# Side-chain changes in an antibody Fv designed against L-dopachrome isomerase

Target, L-dopachrome isomerase from the Terrabacteria group: MPVIHTHVSVKTTKEQREALKSIYGQAITAVPGKSESWLMCPFEDEMPIYFAGDDAPAAYIEVNVFGNKVDRSAWEKLTAEIMQGLHDVLGINEDRTYIRYTATLDWGWNGSNF

Starting Fv: VH: QVQLQESGAEVMKPGASVKISCKATGYTFTNFYIEWVKQRPGHGLEWIGEIYPGNGKTYYNEKFKGKATFTADTSSNTAYMQLSSLTSEDSAVYYCAREEDQVLYWGQGTTLTVSS VL: DIELTQSPATLSVTPGDSVSLSCRASQSVRKLLHWYQQKSHESPRLLIKYAKFLESGIPSRFSGSGSGTDFTLSINSVETEDFGMYFCQQNYSDPLTFGGGTKLEIK

The two are predicted to dock like this:
Amino acid sequence: MPVIHTHVSVKTTKEQREALKSIYGQAITAVPGKSESWLMCPFEDEMPIYFAGDDAPAAYIEVNVFGNKVDRSAWEKLTAEIMQGLHDVLGINEDRTYIRYTATLDWGWNGSNF
Amino acid sequence: QVQLQESGAEVMKPGASVKISCKATGYTFTNFYIEWVKQRPGHGLEWIGEIYPGNGKTYYNEKFKGKATFTADTSSNTAYMQLSSLTSEDSAVYYCAREEDQVLYWGQGTTLTVSS
Amino acid sequence: DIELTQSPATLSVTPGDSVSLSCRASQSVRKLLHWYQQKSHESPRLLIKYAKFLESGIPSRFSGSGSGTDFTLSINSVETEDFGMYFCQQNYSDPLTFGGGTKLEIK
């Protein structure tokens, strides 16, 4: 049960969001037991982002997964794939992208908590 | 349909080695841990360890280090557990299980009998 | 290692009775506690996951409750097919550990 939440300071088109959705669907398989079948991909675009006092194009990505046993090598692979996708699709440089990773057992769905 | 099909029952002599297979169908084999579990009457269920077929990484319960060795063949979607230096203590039913979101889904088990 | 203690070891009941099986953990496993049924000469079958979520295809007479260290599996109106062994299992911390089981048998 994963979420890849995208925050970018540029405008996105539906076509760009579809391309990123496909990249994320493939990338999430780096986390054992995760697939696109339970993946949620929220997009927030045209967000003012200052990085080092500079408002040039930037991205802030939150990756959240259900669990407490995620191997950190999965995060390294996700970082590489997500940052490559943001660069290729949106032109956002890797040196202006943060990704924050969280694994938690505190997860609700379908009227209940896990 | 997700299935784990284990190899058939084995009868072995003390000191031998045996390799139990676990063939996966109905899902992407490389994306899920395979767990191995031992069941003996009077000793309950014991976790032996796991393998991630996507990268071949293994993790062993300390009790079974040196006894069990896990491998995976991604071309045949089959996980293996080798048990070495068999003793009567190794006579048990051995299960493989797929782990999804920290829940186990079991194969049918393989009975191993070690006798002189 | 997290020890799981199941009680009672054996329950002798008549079909139609309602029963509760206990599983106690030596330390908190949150809700990462699962219940399996094992009939003679069969592999374990998942009944309840995450303490209370009924697995697809499992009859609604089965229910689970608890969090932390104390967990209960309940069977409302036992049917003849329900006789067998019941195990709890935690997946919160390695090594994965199992309860010693409760045998549900006909009286």

The site consists mostly of loops. It includes target Met1, the stretch from Thr29 to Ser35, a polar group of Asn68, Lys69 and Asp71, and hydrophobic surface from Phe66, Leu105 and Phe114.

Binder residues are marked heavy or light and numbered sequentially along each chain; unmarked residues belong to the target. Each mutant is made from, and compared with, the best design so far, called the incumbent. All structures and effects on binding are computed, not measured.

## 1. Light Tyr50→Val

Light Tyr50, in CDR-L2, rests against Phe66 and Phe114. In silico, the mutant's affinity declines relative to the starting design. No reliable binding geometry emerges, but valine is probably too short to cover both rings.

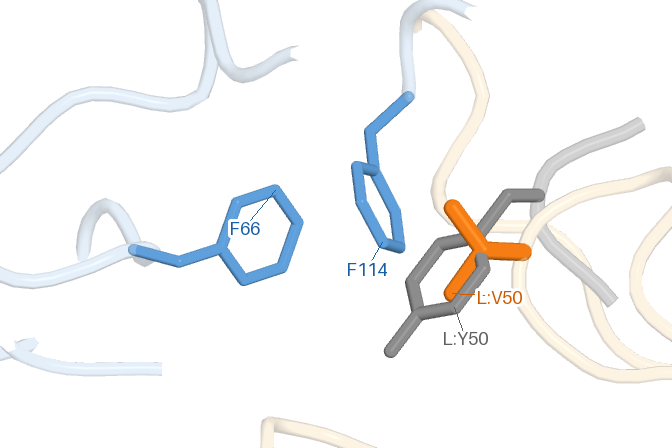
Light Tyr50→Val near Phe66 and Phe114, with the old side chain gray, the new one orange and target residues blue. In every panel, a dashed line is a polar contact in that particular model; the discussion ignores those that don't recur across predictions.

## 2. Heavy Tyr52→His + light Tyr50→Trp + light Ser93→Pro

Heavy Tyr52 lies against Pro32, light Tyr50 meets Phe66 and Phe114, and light Ser93 grazes Lys69. The interface is predicted to be far less stable. The complex cannot be modelled with confidence, and no single change can be blamed.

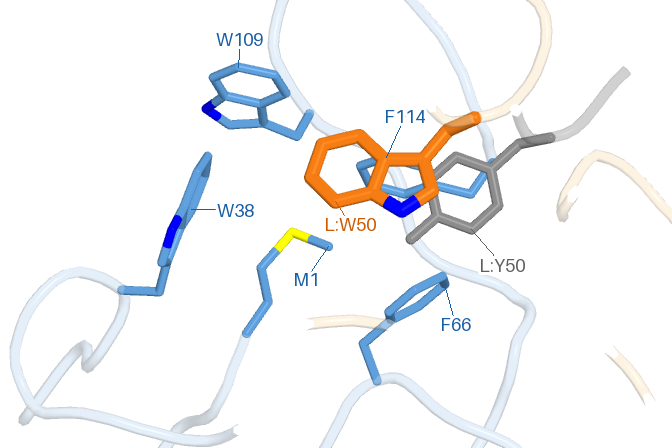
Light Tyr50→Trp among Met1, Trp38, Phe66, Trp109 and Phe114.

## 3. Heavy Tyr52→Phe + heavy Gln102→Tyr + light Lys52→Asn

Heavy Tyr52 contacts Pro32, heavy Gln102 hydrogen-bonds to Asn68 and leans on Lys69, and light Lys52 brushes Ser112 and Asn113. Computed binding holds about steady, and the incumbent stays. Heavy Tyr102 keeps the Asn68 bonds and reaches Phe66, Gly67 and the Lys69 backbone. Heavy Phe52 still covers Pro32, suggesting that the hydroxyl is dispensable.

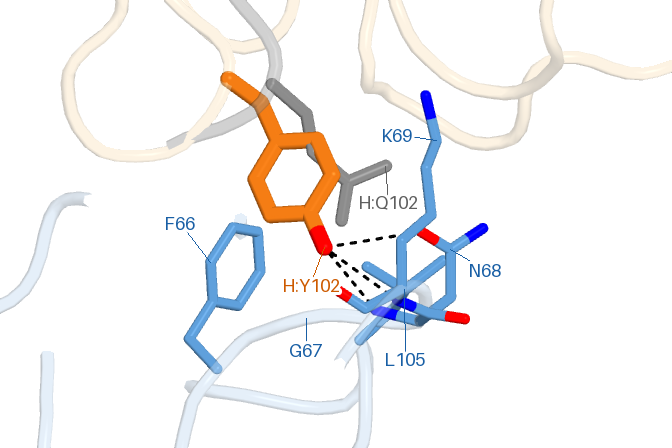
Heavy Gln102→Tyr beside Phe66, Gly67, Asn68 and Lys69.

## 4. Heavy Asn31→His + light Asn91→Asp + light Asp94→Leu

Heavy Asn31 touches Thr29 and shares a backbone hydrogen bond with Gly33. In CDR-L3, light Asn91 hydrogen-bonds to Lys69 and light Asp94 forms a salt bridge with it. Predicted affinity is on par with the incumbent, which is retained. Heavy His31 adds a hydrogen bond to Thr29, while Lys69 now pairs with light Asp91 and heavy Glu99, perhaps offsetting the bridge it loses.

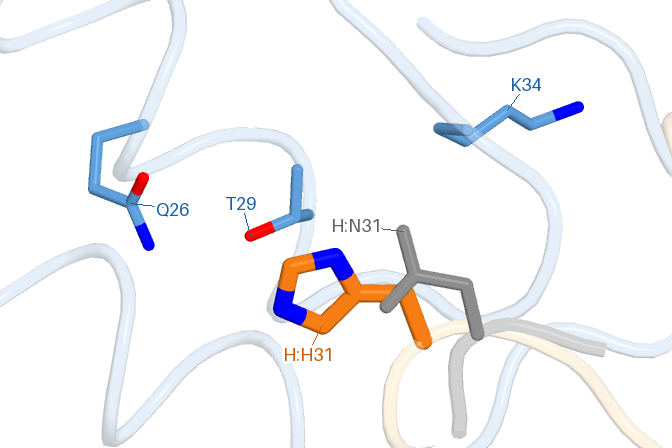
Heavy Asn31→His near Gln26, Thr29 and Lys34.

## 5. Heavy Tyr59→Arg + light Arg30→Asn + light Tyr50→Asn

Heavy Tyr59 scarcely reaches Asp71, light Arg30 contacts Leu105 and pairs with Asp106, and light Tyr50 spans Phe66 and Phe114. The modelled interface is plausibly less stable. Light Asn30 lacks the salt bridge and light Asn50 misses Phe66, losses that seem to outweigh new hydrogen bonds to the target backbone elsewhere.

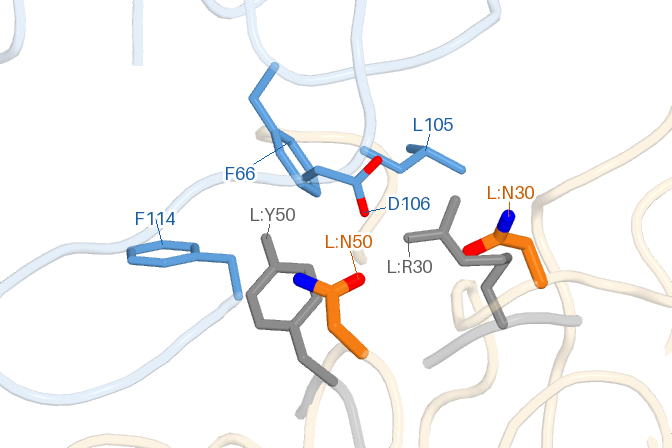
Light Tyr50→Asn + light Arg30→Asn with Phe66, Leu105, Asp106 and Phe114.

## 6. Heavy Val103→Ile

Heavy Val103, in CDR-H3, has no persistent target contact. The computed verdict is essentially unchanged binding, and the change is not kept. Isoleucine also stays clear of the target, which presumably explains the neutral result.

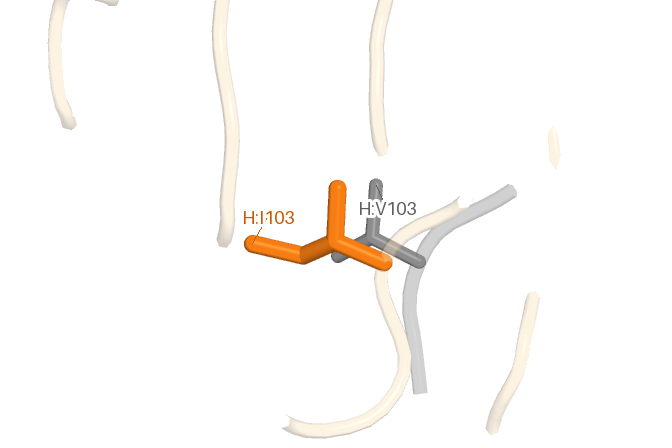
Heavy Val103→Ile, with no target residue close enough to draw.

## 7. Heavy Asp101→Glu

Heavy Asp101, also in CDR-H3, touches Met1 and forms a salt bridge with Lys34. In silico, affinity improves, and this mutant becomes the incumbent. Glutamate keeps both contacts, packs against Lys34, and gains hydrogen bonds to the Met1 backbone and, through its own backbone, to Gly33. Light Lys52 also settles against Ser112. The extra methylene probably lets the same charge reach its partners more comfortably.

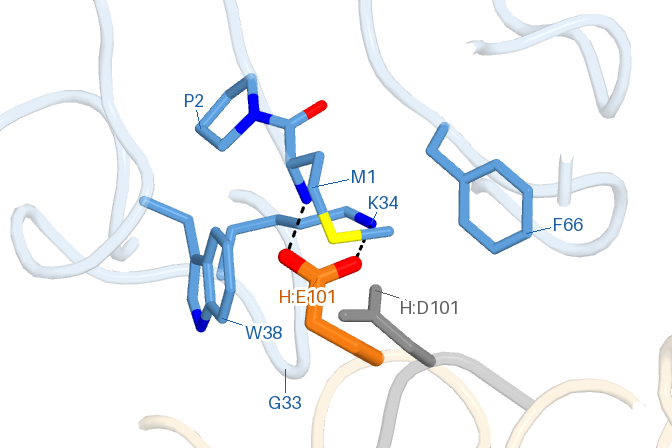
Heavy Asp101→Glu among Met1, Gly33, Lys34 and Trp38.

## 8. Heavy Phe32→Tyr + light Arg30→Asn + light Tyr92→Leu

Heavy Phe32 lies over Gly33. Light Arg30 and light Tyr92 both contact Leu105, and they bond to Asp106 and Asn68, respectively. The interface is expected to be less stable. Light Leu92 keeps its backbone bond to Asn68 but leaves Leu105, and the Asp106 salt bridge disappears. Either loss could account for the decline.

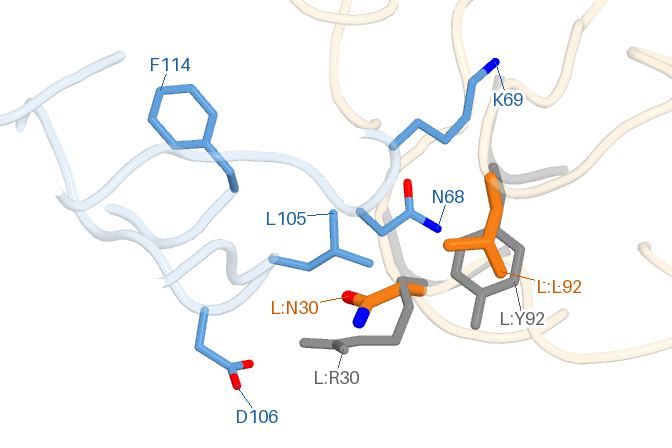
Light Tyr92→Leu + light Arg30→Asn near Asn68, Leu105 and Asp106.

## 9. Light Tyr50→Phe + light Tyr92→Thr + light Ser93→Thr

Light Tyr50 meets Phe66 and Phe114, light Tyr92 engages Asn68 and Leu105, and light Ser93 skims Lys69. Predicted binding worsens sharply. Light Phe50 keeps both aromatic partners, but light Thr92 loses Leu105, and Lys69 trades its bonds to light Asn91 for salt bridges with heavy Glu50 and heavy Glu99. Disturbance of CDR-L3 is a likely cause, though the hydroxyl lost from light Tyr50 may also matter.

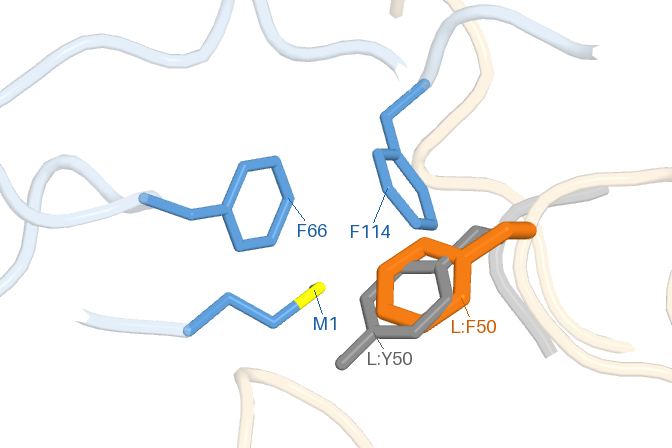
Light Tyr50→Phe beside Met1, Phe66 and Phe114.

## 10. Heavy Asn31→Ser + heavy Glu100→Arg + heavy Glu101→Leu

Heavy Asn31 contacts Thr29 and Gly33, heavy Glu100 grazes Gly33 and Ser35, and heavy Glu101 holds Met1, Gly33 and Lys34. Computed affinity falls far below the incumbent's. No dependable complex is obtained, but removing two acids and adding arginine plausibly makes CDR-H3 a poor match for the positive Lys34.

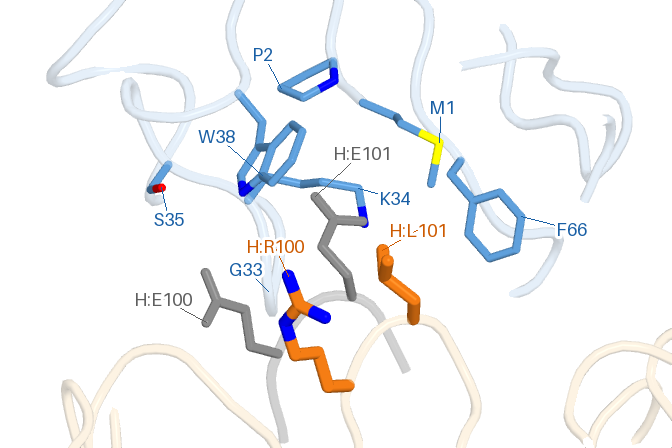
Heavy Glu101→Leu + heavy Glu100→Arg near Met1, Gly33, Lys34 and Ser35.

## 11. Heavy Tyr33→Phe + heavy Glu101→Ser + light Ser93→Phe

Heavy Tyr33 rests on Pro32, heavy Glu101 bonds to Met1, Gly33 and Lys34, and light Ser93 brushes Lys69. The modelled interface is much less stable. Both phenylalanines keep their predecessors' contacts, whereas heavy Ser101 only skims Lys34 and Phe66, and several light-chain packing contacts lapse. Loss of the long, charged side chain is the likeliest explanation, although it is not isolated here.

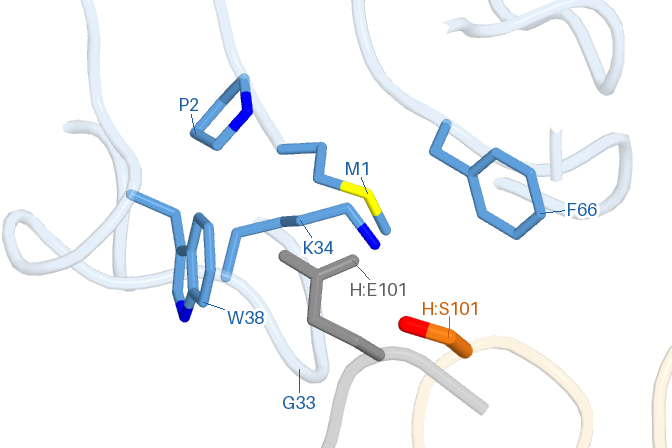
Heavy Glu101→Ser with Met1, Gly33, Lys34 and Phe66.

## 12. Heavy Asn31→His + heavy Glu99→Asp + light Lys31→Arg

Heavy Asn31 contacts Thr29 and Gly33, and heavy Glu99 just reaches Gly33. Light Lys31 touches Phe114 and hydrogen-bonds to the Asn113 backbone. The computed verdict is improved binding, and all three changes pass into the new incumbent. Heavy His31 adds a hydrogen bond to Thr29, light Arg31 packs against Asn113 and Phe114 without the former bond, and heavy Asp99 remains marginal. The new bond or arginine's flat guanidinium may help, but credit cannot be assigned, and the same histidine appears in neutral mutant 4.

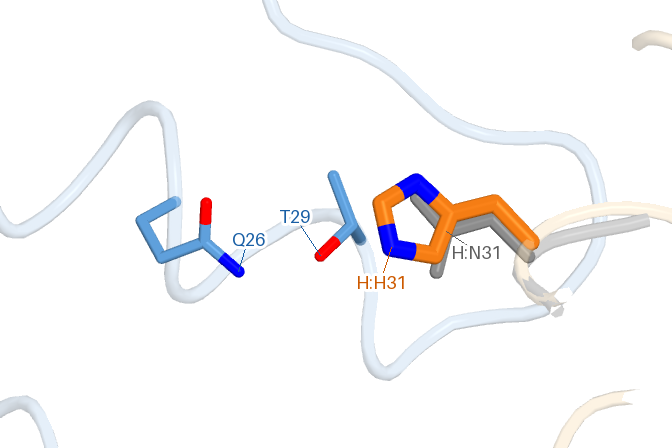
Heavy Asn31→His beside Gln26 and Thr29.

## 13. Heavy Phe32→His + light Arg30→Gly + light Leu32→Phe

Heavy Phe32 covers Gly33, light Arg30 engages Leu105 and Asp106, and light Leu32 touches Phe66 and Leu105. In silico, affinity drops steeply. The Fv cannot be placed reliably, so reasons are tentative: glycine cannot pair with Asp106, and phenylalanine may crowd the space that leucine fills.

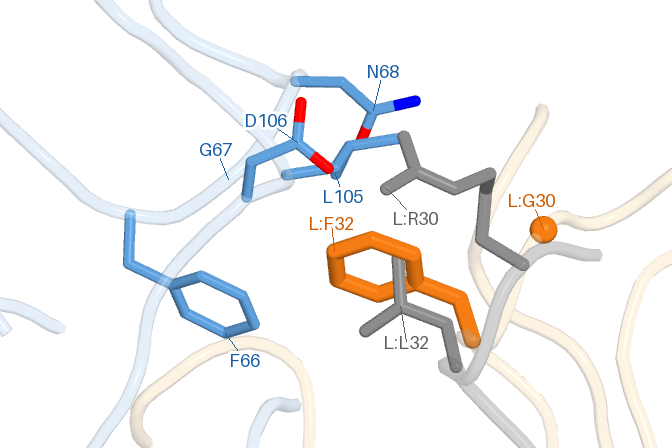
Light Leu32→Phe + light Arg30→Gly near Phe66, Leu105 and Asp106.

## 14. Heavy Phe32→Thr + light Leu32→Met + light Tyr50→Trp

Heavy Phe32 sits on Gly33, light Leu32 on Phe66 and Leu105, and light Tyr50 on Met1, Phe66 and Phe114. The interface is predicted to lose stability. Both light-chain replacements keep their partners, while heavy Thr32 hardly reaches Gly33. Losing that ring may be costly, though a poorer fit of tryptophan or methionine is also possible.

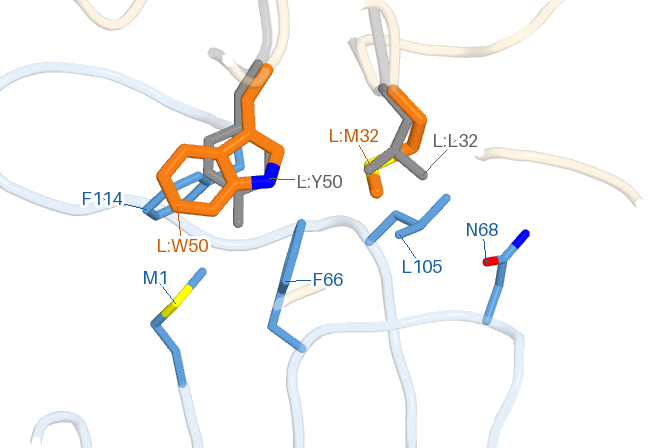
Light Tyr50→Trp + light Leu32→Met with Met1, Phe66, Leu105 and Phe114.

## 15. Heavy Glu101→Asp

Heavy Glu101 packs against Met1 and Lys34 and bonds to both and to Gly33. Predicted binding is far worse. Aspartate retains the salt bridge and Met1 contacts but loses the Gly33 bond and Lys34 packing; light Arg31 also leaves Asn113, and light Tyr50 leaves Met1. With charge unchanged, reach appears decisive. The contacts do not clearly explain why this loss exceeds the gain in mutant 7.

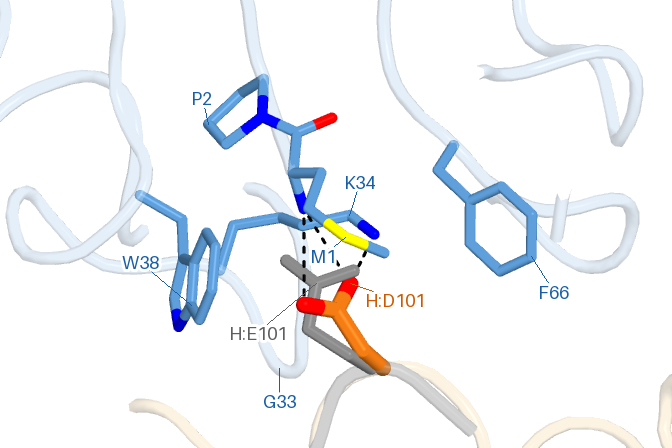
Heavy Glu101→Asp among Met1, Gly33, Lys34 and Trp38.

## 16. Heavy Phe32→Tyr

Heavy Phe32, in CDR-H1, lies against Gly33. Computed affinity roughly matches that of the incumbent, which stays. Tyrosine preserves the packing, suggesting that the light-chain changes drive the decline in mutant 8. The light-chain contacts lost in mutant 15 vanish here too, so they probably contribute little.

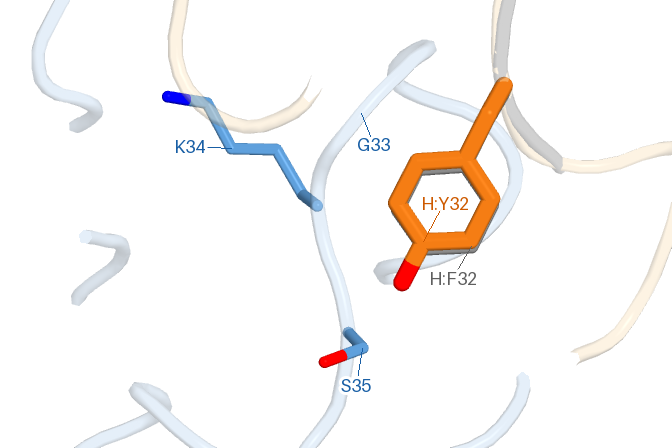
Heavy Phe32→Tyr beside Gly33, Lys34 and Ser35.

## Final design and the target's preferences

The best design is mutant 12, carrying heavy Asn31→His + heavy Glu99→Asp + heavy Asp101→Glu + light Lys31→Arg. Its interface is modelled with confidence, and it is predicted to bind far better than the starting Fv.

Final Fv: VH: QVQLQESGAEVMKPGASVKISCKATGYTFTHFYIEWVKQRPGHGLEWIGEIYPGNGKTYYNEKFKGKATFTADTSSNTAYMQLSSLTSEDSAVYYCARDEEQVLYWGQGTTLTVSS VL: DIELTQSPATLSVTPGDSVSLSCRASQSVRRLLHWYQQKSHESPRLLIKYAKFLESGIPSRFSGSGSGTDFTLSINSVETEDFGMYFCQQNYSDPLTFGGGTKLEIK

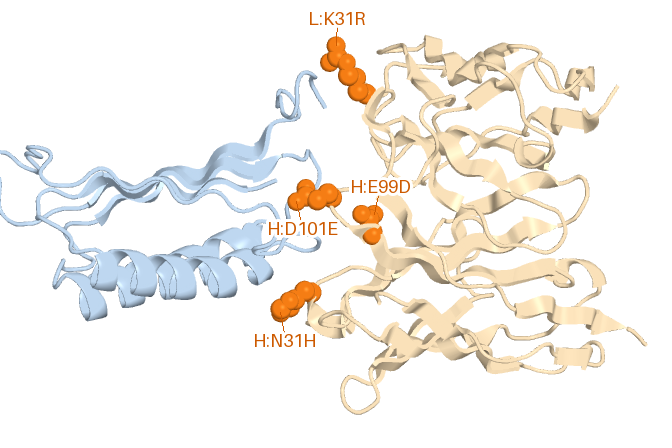
The whole final complex, with the target pale blue, the binder pale orange and side chains that differ from the start as orange spheres.

The predictions most clearly favor glutamate at heavy 101, an acid long enough to engage Met1, Gly33 and Lys34 together. They also favor tyrosine at light 50 against Phe66 and Phe114; every mutant replacing it fares worse, although only valine is tested alone.

Evidence from combined changes supports arginine at light 30 for Asp106, leucine at light 32 and tyrosine at light 92 around Leu105, and the set of heavy His31, heavy Asp99 and light Arg31. Either phenylalanine or tyrosine suits heavy 32 over Gly33. The final model also retains aromatic rings at heavy 33 and heavy 52 on Pro32, light Phe53 against Trp109 and Phe114, heavy Lys57 opposite Asp71, and polar or acidic partners for Asn68 and Lys69.

The predictions disfavor designs that shorten or neutralize heavy Glu101, give up the Asp106 salt bridge, or shrink the aromatic side chains covering Phe66, Leu105 and Phe114.